User: What surface does this 92-residue minibinder cover on its target, a bacterial putrescine-binding periplasmic protein?

Target sequence: MMMKWLVLLFAVSTGAFAAERTVVVYNWAEYLPDEVIRQFTKETGIRVRYSTFDNNESMYAKVKSLNAGGYDIVVPSAYYVYRMRKENLLAPLDRSRLSNFDKLDPRLLDQAHDPGNVYSVPYLWGSSGIAVDGKRVDPATVKRWADLWRPEFKGKLLLLDDMRDVFGIALKTLGYSANTRNPAEIQAAFEKLRELLPNVKMFNADSPKSAYLAGEVAAGQIWNGEAFMAALEKPSLSYVYPQEGALLWMDNLVIPRNARNVAEAHAFIDFLLRPEIARRISAEIGYSSPNKAAVDAMPPKLRNNRTVNPTAEDLAGAEFQTDVGDAQALYEQYWSRLKAGR

Starting binder: NDEEANRDFKQLEKMFRRLHRLDLEKYAASPDDDPEEVAEKDASLAAEMAEFSRLVDERVRKHGGGDASPFAKFTIARALTRRGVLQGMEAE

The two are predicted to dock like this:
């Protein structure tokens, strides 16, 4: 058993003083450069034990199964921060241990999911919007989510394999909130999405950029960081902020209520908040940084890249995804039907 | 197998992301920057780009045999494209 081996190795390698300091981190796959972890350990002597998840639901179930006690830092999306707060799964942050908190963009703080940022620190944020392969489609002709319904896109679109992102397309096209709990609006969005299905070649959340790079689709939905990385390899691929409003998300650093290494968790969070570290994470992962000092310090080519660093005009009409309460089950029922082609 | 190919080429993707960031930082250098620090950064970047190219060649040889899977063939093509991207940036 690996635990027995770790204990044996630890006992052999330690002196009379103290056990090795550790922080246990549970984050999205491919969401933190390995060298950032190595630098933290080199500077502090704190070992990072790093595990990954691929969706909020699995992360949430795991944290609950461990009674909020197996991890020291978890990185949920905003609407799961809200849920986890309401269920008393999170510890309040000690802001006196976060000297770099004031580096964050005030516009991304004090949101509905965590008023006053009592429990959470923004880590990365971004959008889902429209990818257009400029070798196949004139990008100037694609400005709205509604443009995806055009007949020339028959069998040519990618949609993200993500319920809230896909429903958000139709809701925004119909003039509704992406966070609606209204059953009639959700049903209308479902019917609108059924009209889109003939244009959809695939649903993909595993590696959306790969489908665009392989030429399997001509246009569709994508997360901005996937589009940013894809455009490095295929400059004809463009990212469009839809006029009805892009769909925004934010992933946040939180400390589970029964975390064992709280001091080390704060040290790691504060390290990630250093402008040079936050800038490196954004540049290498390809998503937007909530750290204003980091964005201000970016090389001009990255700072002015509107895929990663959108303007206020780009974000007109955009909404952060929020918890939809009891409507979650209704979204899931329609999502299942949509994926089955019914 | 495709799991081993995926691990090997995901490692190269991480290096590509890092090298791209370092190149962006190189072109943002100011005339006021310490010349010795700039030269050290330039040398480090060149060494990492050389290591990336070496690893691309190694992984192409490892996974690129005549019966390479469609997945392996695609990831090899992307690795070669990324090498070309970095070489184009370096030449500029």
């Amino acid at each position: 058993m690996m635990m027995k081996w770790l204990v044996l190795l630890f006992a052999v390698s330690t002196g009379a003083f103290a056990a090795e300091r550790t922080v246990v981190v549970y984050n999205w796959a491919e969401y933190l450069p390995d060298e950032v972890i190595r630098q933290f350990t080199k500077e502090t002597g704190i070992r990072v034990r790093y595990s990954t998840f691929d969706n909020n639901e699995s992360m949430y179930a795991k944290v609950k199964s461990l009674n909020a006690g197996g991890y020291d830092i978890v990185v949920p999306s905003a609407y799961y921060v809200y849920r986890m707060r309401k269920e008393n799964l999170l510890a309040p942050l000690d802001r006196s241990r976060l000297s770099n908190f004031d580096k964050l963009d005030p516009r991304l703080l004090d949101q509905a999911h965590d008023p006053g940022n009592v429990y959470s620190v923004p880590y990365l944020w971004g959008s889902s919007g429209i990818a257009v392969d400029g070798k196949r489609v004139d990008p100037a002709t694609v400005k709205r989510w509604a443009d995806l319904w055009r007949p020339e896109f028959k069998g040519k679109l990618l949609l993200l394999d993500d319920m809230r992102d896909v429903f958000g397309i139709a809701l925004k096209t119909l003039g509704y909130s992406a966070n609606t709990r209204n059953p009639a609006e959700i049903q209308a969005a479902f019917e609108k999405l059924r009209e889109l299905l003939p244009n959809v070649k695939m649903f993909n959340a595993d590696s959306p950029k790969s489908a665009y790079l392989a030429g399997e689709v001509a246009a569709g939905q994508i997360w901005n960081g996937e589009a940013f990385m894809a455009a490095l390899e295929k400059p004809s691929l463009s990212y469009v902020y839809p006029q009805e409003g892009a769909l925004l998300w934010m992933d946040n650093l939180v400390i589970p209520r029964n975390a064992r290494n709280v001091a080390e968790a704060h040290a790691f969070i504060d390290f990630l908040l250093r402008p040079e570290i936050a800038r490196r994470i954004s540049a290498e992962i390809g998503y937007s940084s909530p750290n204003k000092a980091a964005v201000d310090a970016m090389p001009p080519k990255l700072r002015n890249n509107r895929t990663v660093n959108p303007t206020a005009e780009d974000l007109a009409g955009a909404e952060f995804q929020t918890d939809v309460g009891d409507a979650q089950a209704l979204y899931e029922q329609y999502w299942s039907r949509l994926k089955a082609g019914r | 197998n495709d799991e081993e190919a995926n691990r090997d080429f995901k490692q190269l993707e991480k290096m590509f992301r890092r090298l791209h960031r370092l190149d962006l930082e190189k072109y943002a250098a100011s005339p006021d920057d310490d010349p010795e620090e700039v030269a050290e950064k330039d040398a480090s970047l060149a060494a990492e780009m050389a290591e990336f190219s070496r690893l691309v060649d190694e992984r192409v040889r490892k996974h690129g045999g005549g019966d390479a899977s469609p997945f392996a063939k695609f990831t090899i093509a992307r690795a070669l494209t990324r090498r070309g991207v970095l070489q184009g940036m370096e030449a500029e």

Advisor: It covers a mostly helical surface where charged side chains mix with nonpolar patches. On the binder's first helix, Phe16 rests against target Met229 and Leu232, Leu24 meets target Pro299 and Lys301, and several charged residues form salt bridges. The binder's third helix reaches target Ser210, Leu213, Ala214 and Glu233. Every structure and outcome here is a prediction, with no binding measurements behind it.

User: How does the binder fare with p.Phe16Met and p.Leu24Met together?

Advisor: This mutant scores far below the starting design, which remains the current lead. It cannot be placed reliably on the target, so its contacts are unknown. Flexible methionines may fit the nonpolar patches less well than a ring and a branched side chain, but neither mutation can be blamed alone.

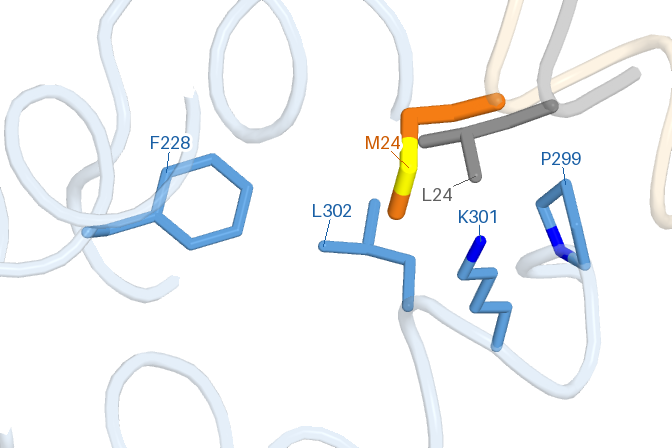
Binder p.Leu24Met, overlaid on the earlier pose, with the old side chain gray, the new one orange, and target Phe228, Pro299, Lys301 and Leu302 blue. These views use one predicted model apiece and draw its polar contacts as dashes; a bond that most other predictions lack is treated as absent in the text.

User: What about p.Arg21Tyr with p.Arg82Lys?

Advisor: The pair is predicted to improve binding, and the mutant becomes the current lead. Binder Arg21 forms a salt bridge with target Glu284 but sits near the like charge of Arg280. Tyr21 keeps contact with target Arg280 and Ala283, reaches Pro299 and hydrogen bonds to Arg279. Binder Lys82 preserves the salt bridge to target Glu233. Relief of repulsion by the neutral ring is a plausible reason, though the two effects are not separated.

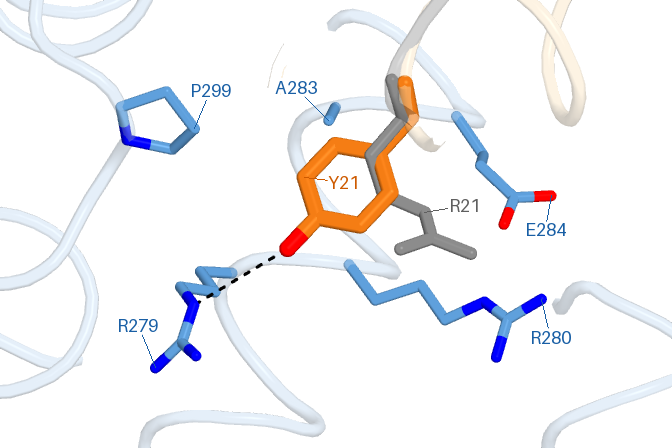
Binder p.Arg21Tyr with target Arg279, Arg280, Ala283, Glu284 and Pro299.

User: And p.Arg78Gln, on the third helix?

Advisor: It underperforms the current lead in silico and is dropped. Binder Arg78 hydrogen bonds to target Ser210, touches Leu213 and forms a salt bridge with Glu233. Glutamine keeps only the Leu213 contact, and several first-helix contacts shift. The lost polar bonds seem to outweigh any relief from removing a positive charge near target Lys209.

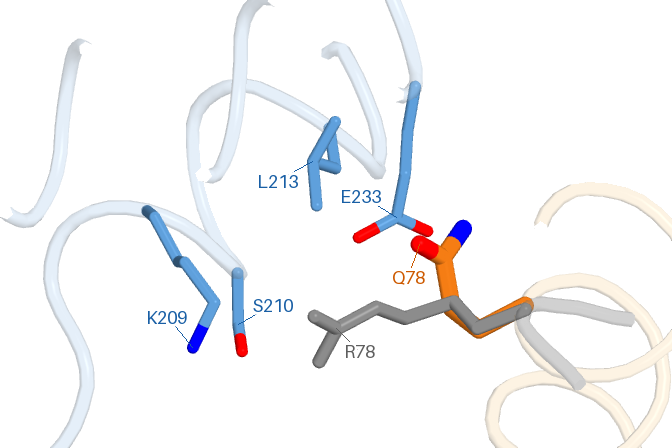
Binder p.Arg78Gln with target Lys209, Ser210, Leu213 and Glu233.

User: What do p.Lys10Arg and p.Leu24Asp do?

Advisor: They bring a large predicted loss, so neither is kept. Binder Arg10 retains lysine's salt bridge to target Glu30. Binder Asp24 still touches target Pro299 and now pairs with the charge of Lys301, but contacts elsewhere disappear, including binder Arg17's hydrogen bond to the target Ile285 backbone. The new salt bridge may not repay the cost of pulling a carboxylate out of water, although Arg10 could also contribute.

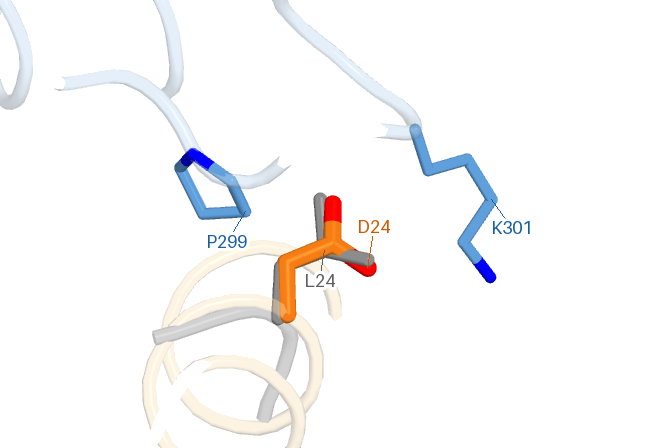
Binder p.Leu24Asp beside target Pro299 and Lys301.

User: How does p.Phe16Val compare?

Advisor: It scores far below the current lead, where binder Phe16 lies against target Leu232. No dependable arrangement of the complex emerges. Valine is shorter and less suited to a helix, so it may leave that patch poorly covered.

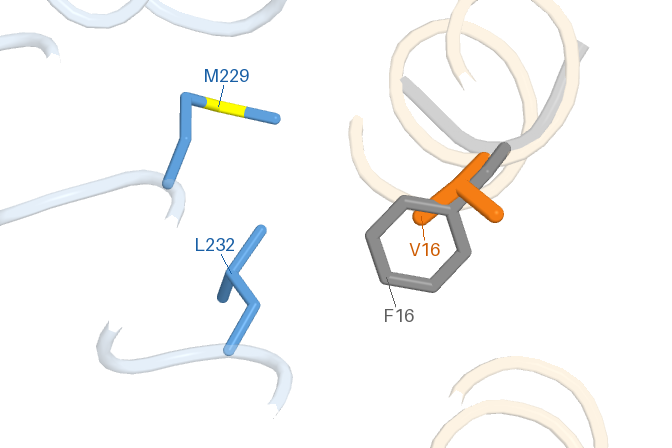
Binder p.Phe16Val beside target Met229 and Leu232.

User: And p.Phe16Tyr at the same position?

Advisor: It is predicted to impair binding severely, so Phe16 stays. The binder's placement is again uncertain. Tyrosine adds only a hydroxyl, which suggests that the site by target Leu232 is sensitive to extra length or polarity.

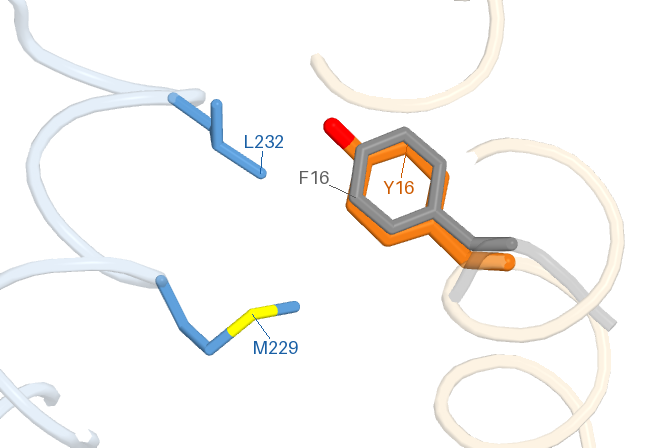
Binder p.Phe16Tyr beside target Met229 and Leu232.

User: What happens with p.Thr75Ser?

Advisor: This mutant outperforms the current lead in silico and takes its place. Neither side chain at this third-helix position makes lasting contact with the target. The salt bridges from binder Lys14 to target Asp34 and from binder Lys82 to target Glu233 are lost, so the contacts do not explain the gain.

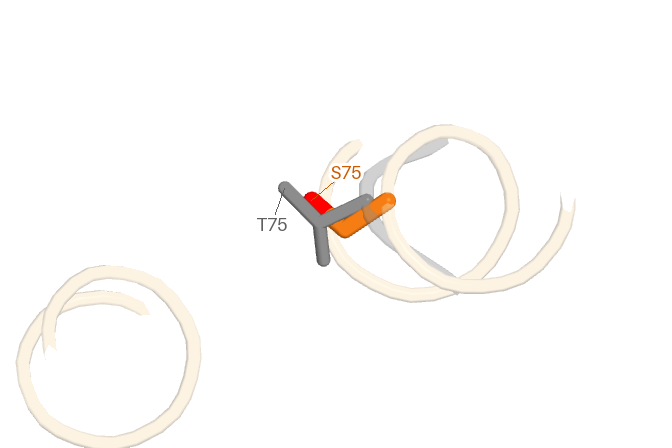
Binder p.Thr75Ser, with no target residue near enough to draw.

User: How about p.Tyr21Trp plus p.Thr81Asn?

Advisor: The predicted loss is large, and both are discarded. Binder Trp21 lies against target Arg279, Arg280, Ala283 and Glu284, but lacks tyrosine's hydrogen bond to Arg279 and its contacts with Pro299 and Leu302. Binder Asn81 trades threonine's packing against target Glu233 for a hydrogen bond to its backbone. Binder Arg17 also loses its bond to target Ile285, and binder Phe74 leaves target Ser210. The bulkier ring may unsettle the fit, though either mutation could be responsible.

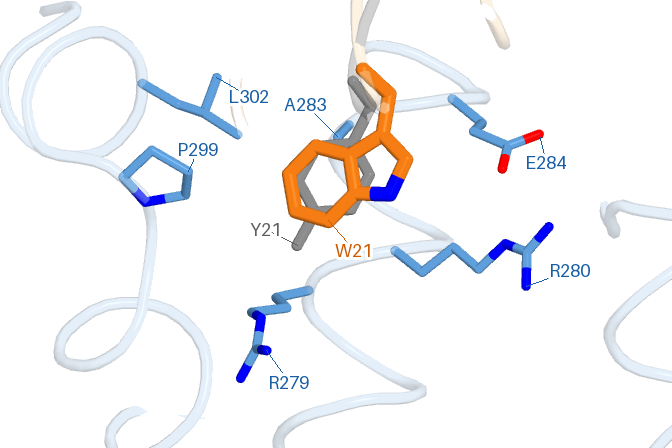
Binder p.Tyr21Trp with target Arg279, Arg280, Ala283, Glu284, Pro299 and Leu302.

User: What does p.Glu92Gln do?

Advisor: It scores about level with the current lead and is not adopted. The binder's last residue sits in a loop and, charged or neutral, has no persistent contact with the target.

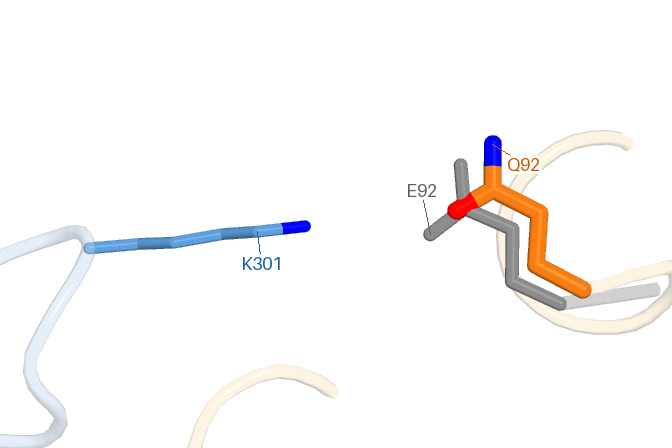
Binder p.Glu92Gln with target Lys301.

User: And p.Leu24Phe?

Advisor: It underperforms by a wide margin in silico, so Leu24 stays. Leucine touches target Pro299 and Lys301, whereas phenylalanine meets Ala283, Pro299 and Leu302. Binder Tyr21 loses its hydrogen bond to target Arg279, and binder Arg17 and Arg18 lose contact with target Glu284. The ring may crowd a surface that Tyr21 already uses.

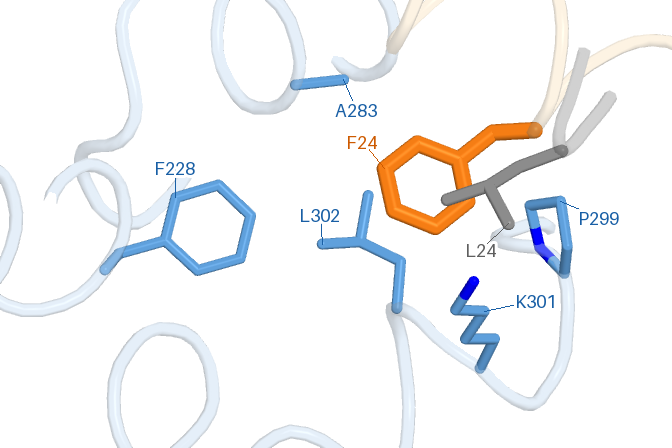
Binder p.Leu24Phe with target Phe228, Ala283, Pro299, Lys301 and Leu302.

User: What about p.Lys14His with p.Arg18Asn?

Advisor: They are predicted to impair binding greatly and are left out. In the current lead, binder Lys14 only grazes target Asp34, while binder Arg18 forms a salt bridge with target Glu35 and touches Glu284. The mutant has no trustworthy placement. Shorter, largely neutral side chains may suit this acidic stretch less well.

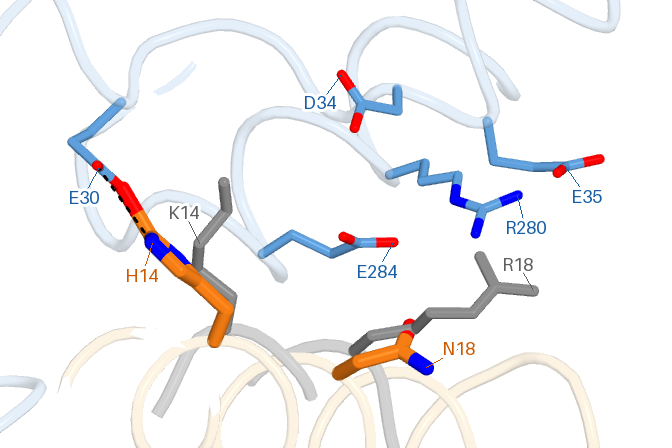
Binder p.Arg18Asn and p.Lys14His with target Glu30, Asp34, Glu35, Arg280 and Glu284.

User: How do p.Asp23Phe, p.Tyr27His and p.Glu40Arg fare together?

Advisor: They give a predicted gain, and all three enter the current lead. Binder positions 23 and 27 lie on the first helix and 40 on the second, and none engages the target consistently before or after. Binder Glu25 loses a salt bridge to target Arg279. An effect on the binder's own fold or charge is possible, but the contacts offer no explanation.

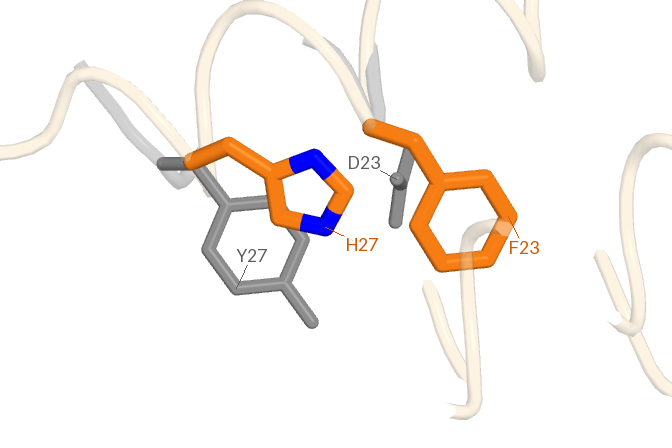
Binder p.Asp23Phe and p.Tyr27His, with no target residue near enough to draw.

User: What happens with p.Leu22Tyr?

Advisor: It scores far below the current lead and is set aside. Binder Leu22, on the first helix, has no regular partner on the target, yet the mutant cannot be positioned with confidence. Tyrosine might disturb the binder's internal packing, though the contacts cannot show this.

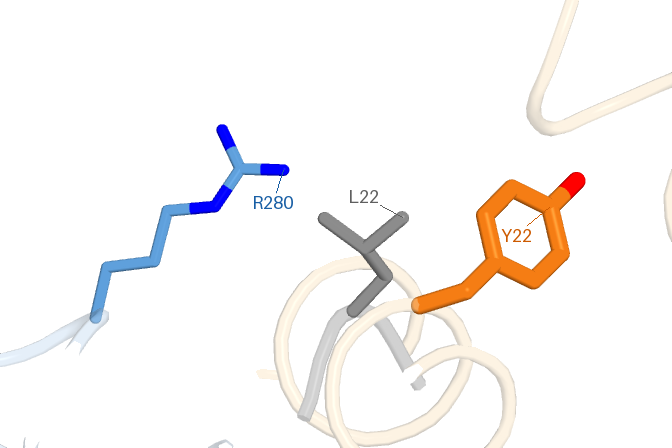
Binder p.Leu22Tyr with target Arg280.

User: And p.Arg17Gln with p.Glu25Lys?

Advisor: This mutant underperforms heavily in silico, leaving the current lead unchanged. Binder Gln17 still touches target Met229 and Glu284 but lacks arginine's hydrogen bonds to the backbone of Glu284 and Ile285. Binder Glu25 only brushes target Arg279 and Pro299, while Lys25 settles against Pro299. Binder Arg18 loses contact with target Glu35, and binder Tyr21 its bond to target Arg279. The missing hydrogen bonds may explain the loss, as may added positive charge near that target arginine.

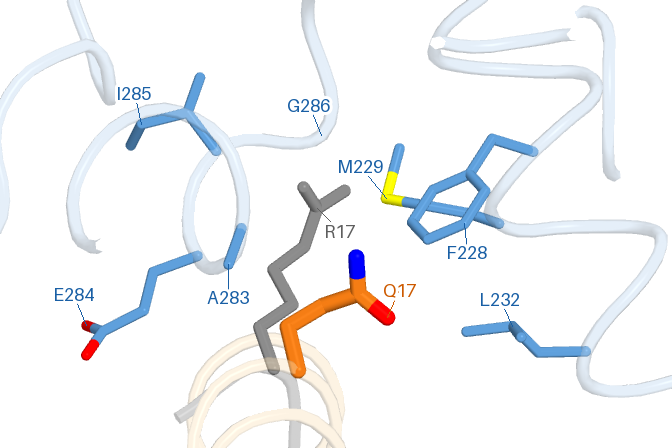
Binder p.Arg17Gln with nearby target residues, including Met229, Glu284 and Ile285.

User: Which design is best overall?

Advisor: The current lead, which scores far above the start and has a confidently predicted interface. It carries p.Arg21Tyr, p.Asp23Phe, p.Tyr27His, p.Glu40Arg, p.Thr75Ser and p.Arg82Lys.

Final binder: NDEEANRDFKQLEKMFRRLHYLFLEKHAASPDDDPEEVARKDASLAAEMAEFSRLVDERVRKHGGGDASPFAKFSIARALTKRGVLQGMEAE

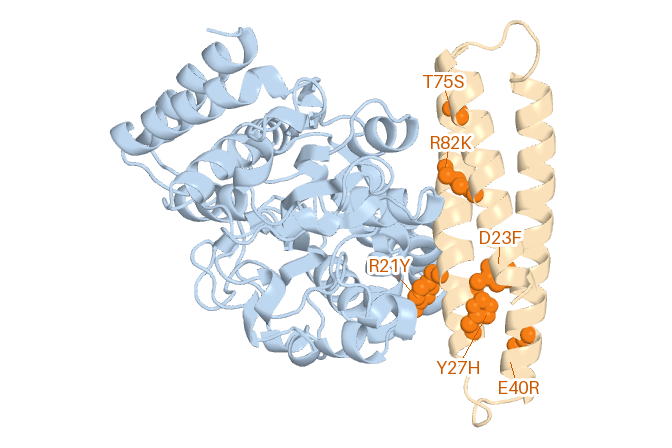
The final complex, with the target pale blue, the binder pale orange and side chains that differ from the start as orange spheres.

User: So what does this target want from a binder?

Advisor: The predictions favor closely fitted nonpolar side chains on the binder's first helix: phenylalanine at 16 against target Leu232, and leucine at 24 against target Pro299 and Lys301. On the third helix, they favor arginine at 78, bonding to target Ser210 and Glu233, while binder Phe74 covers target Leu213 and Ala214.

Paired mutations give less direct support for three more binder residues: Tyr21 hydrogen bonding to target Arg279, Arg17 reaching the target backbone at Glu284 and Ile285, and Arg18 beside target Glu35. Away from the interface, the predictions prefer binder Leu22, Ser75 and the combination of Phe23, His27 and Arg40.

They argue against valine or tyrosine at binder position 16, an aromatic ring at 24, tyrosine at 22 and glutamine at 78. Less certainly, they disfavor aspartate at 24, tryptophan at 21 and shorter neutral residues at 17 and 18. A new salt bridge or a larger ring alone is no reason to expect tighter binding, especially when existing hydrogen bonds are lost.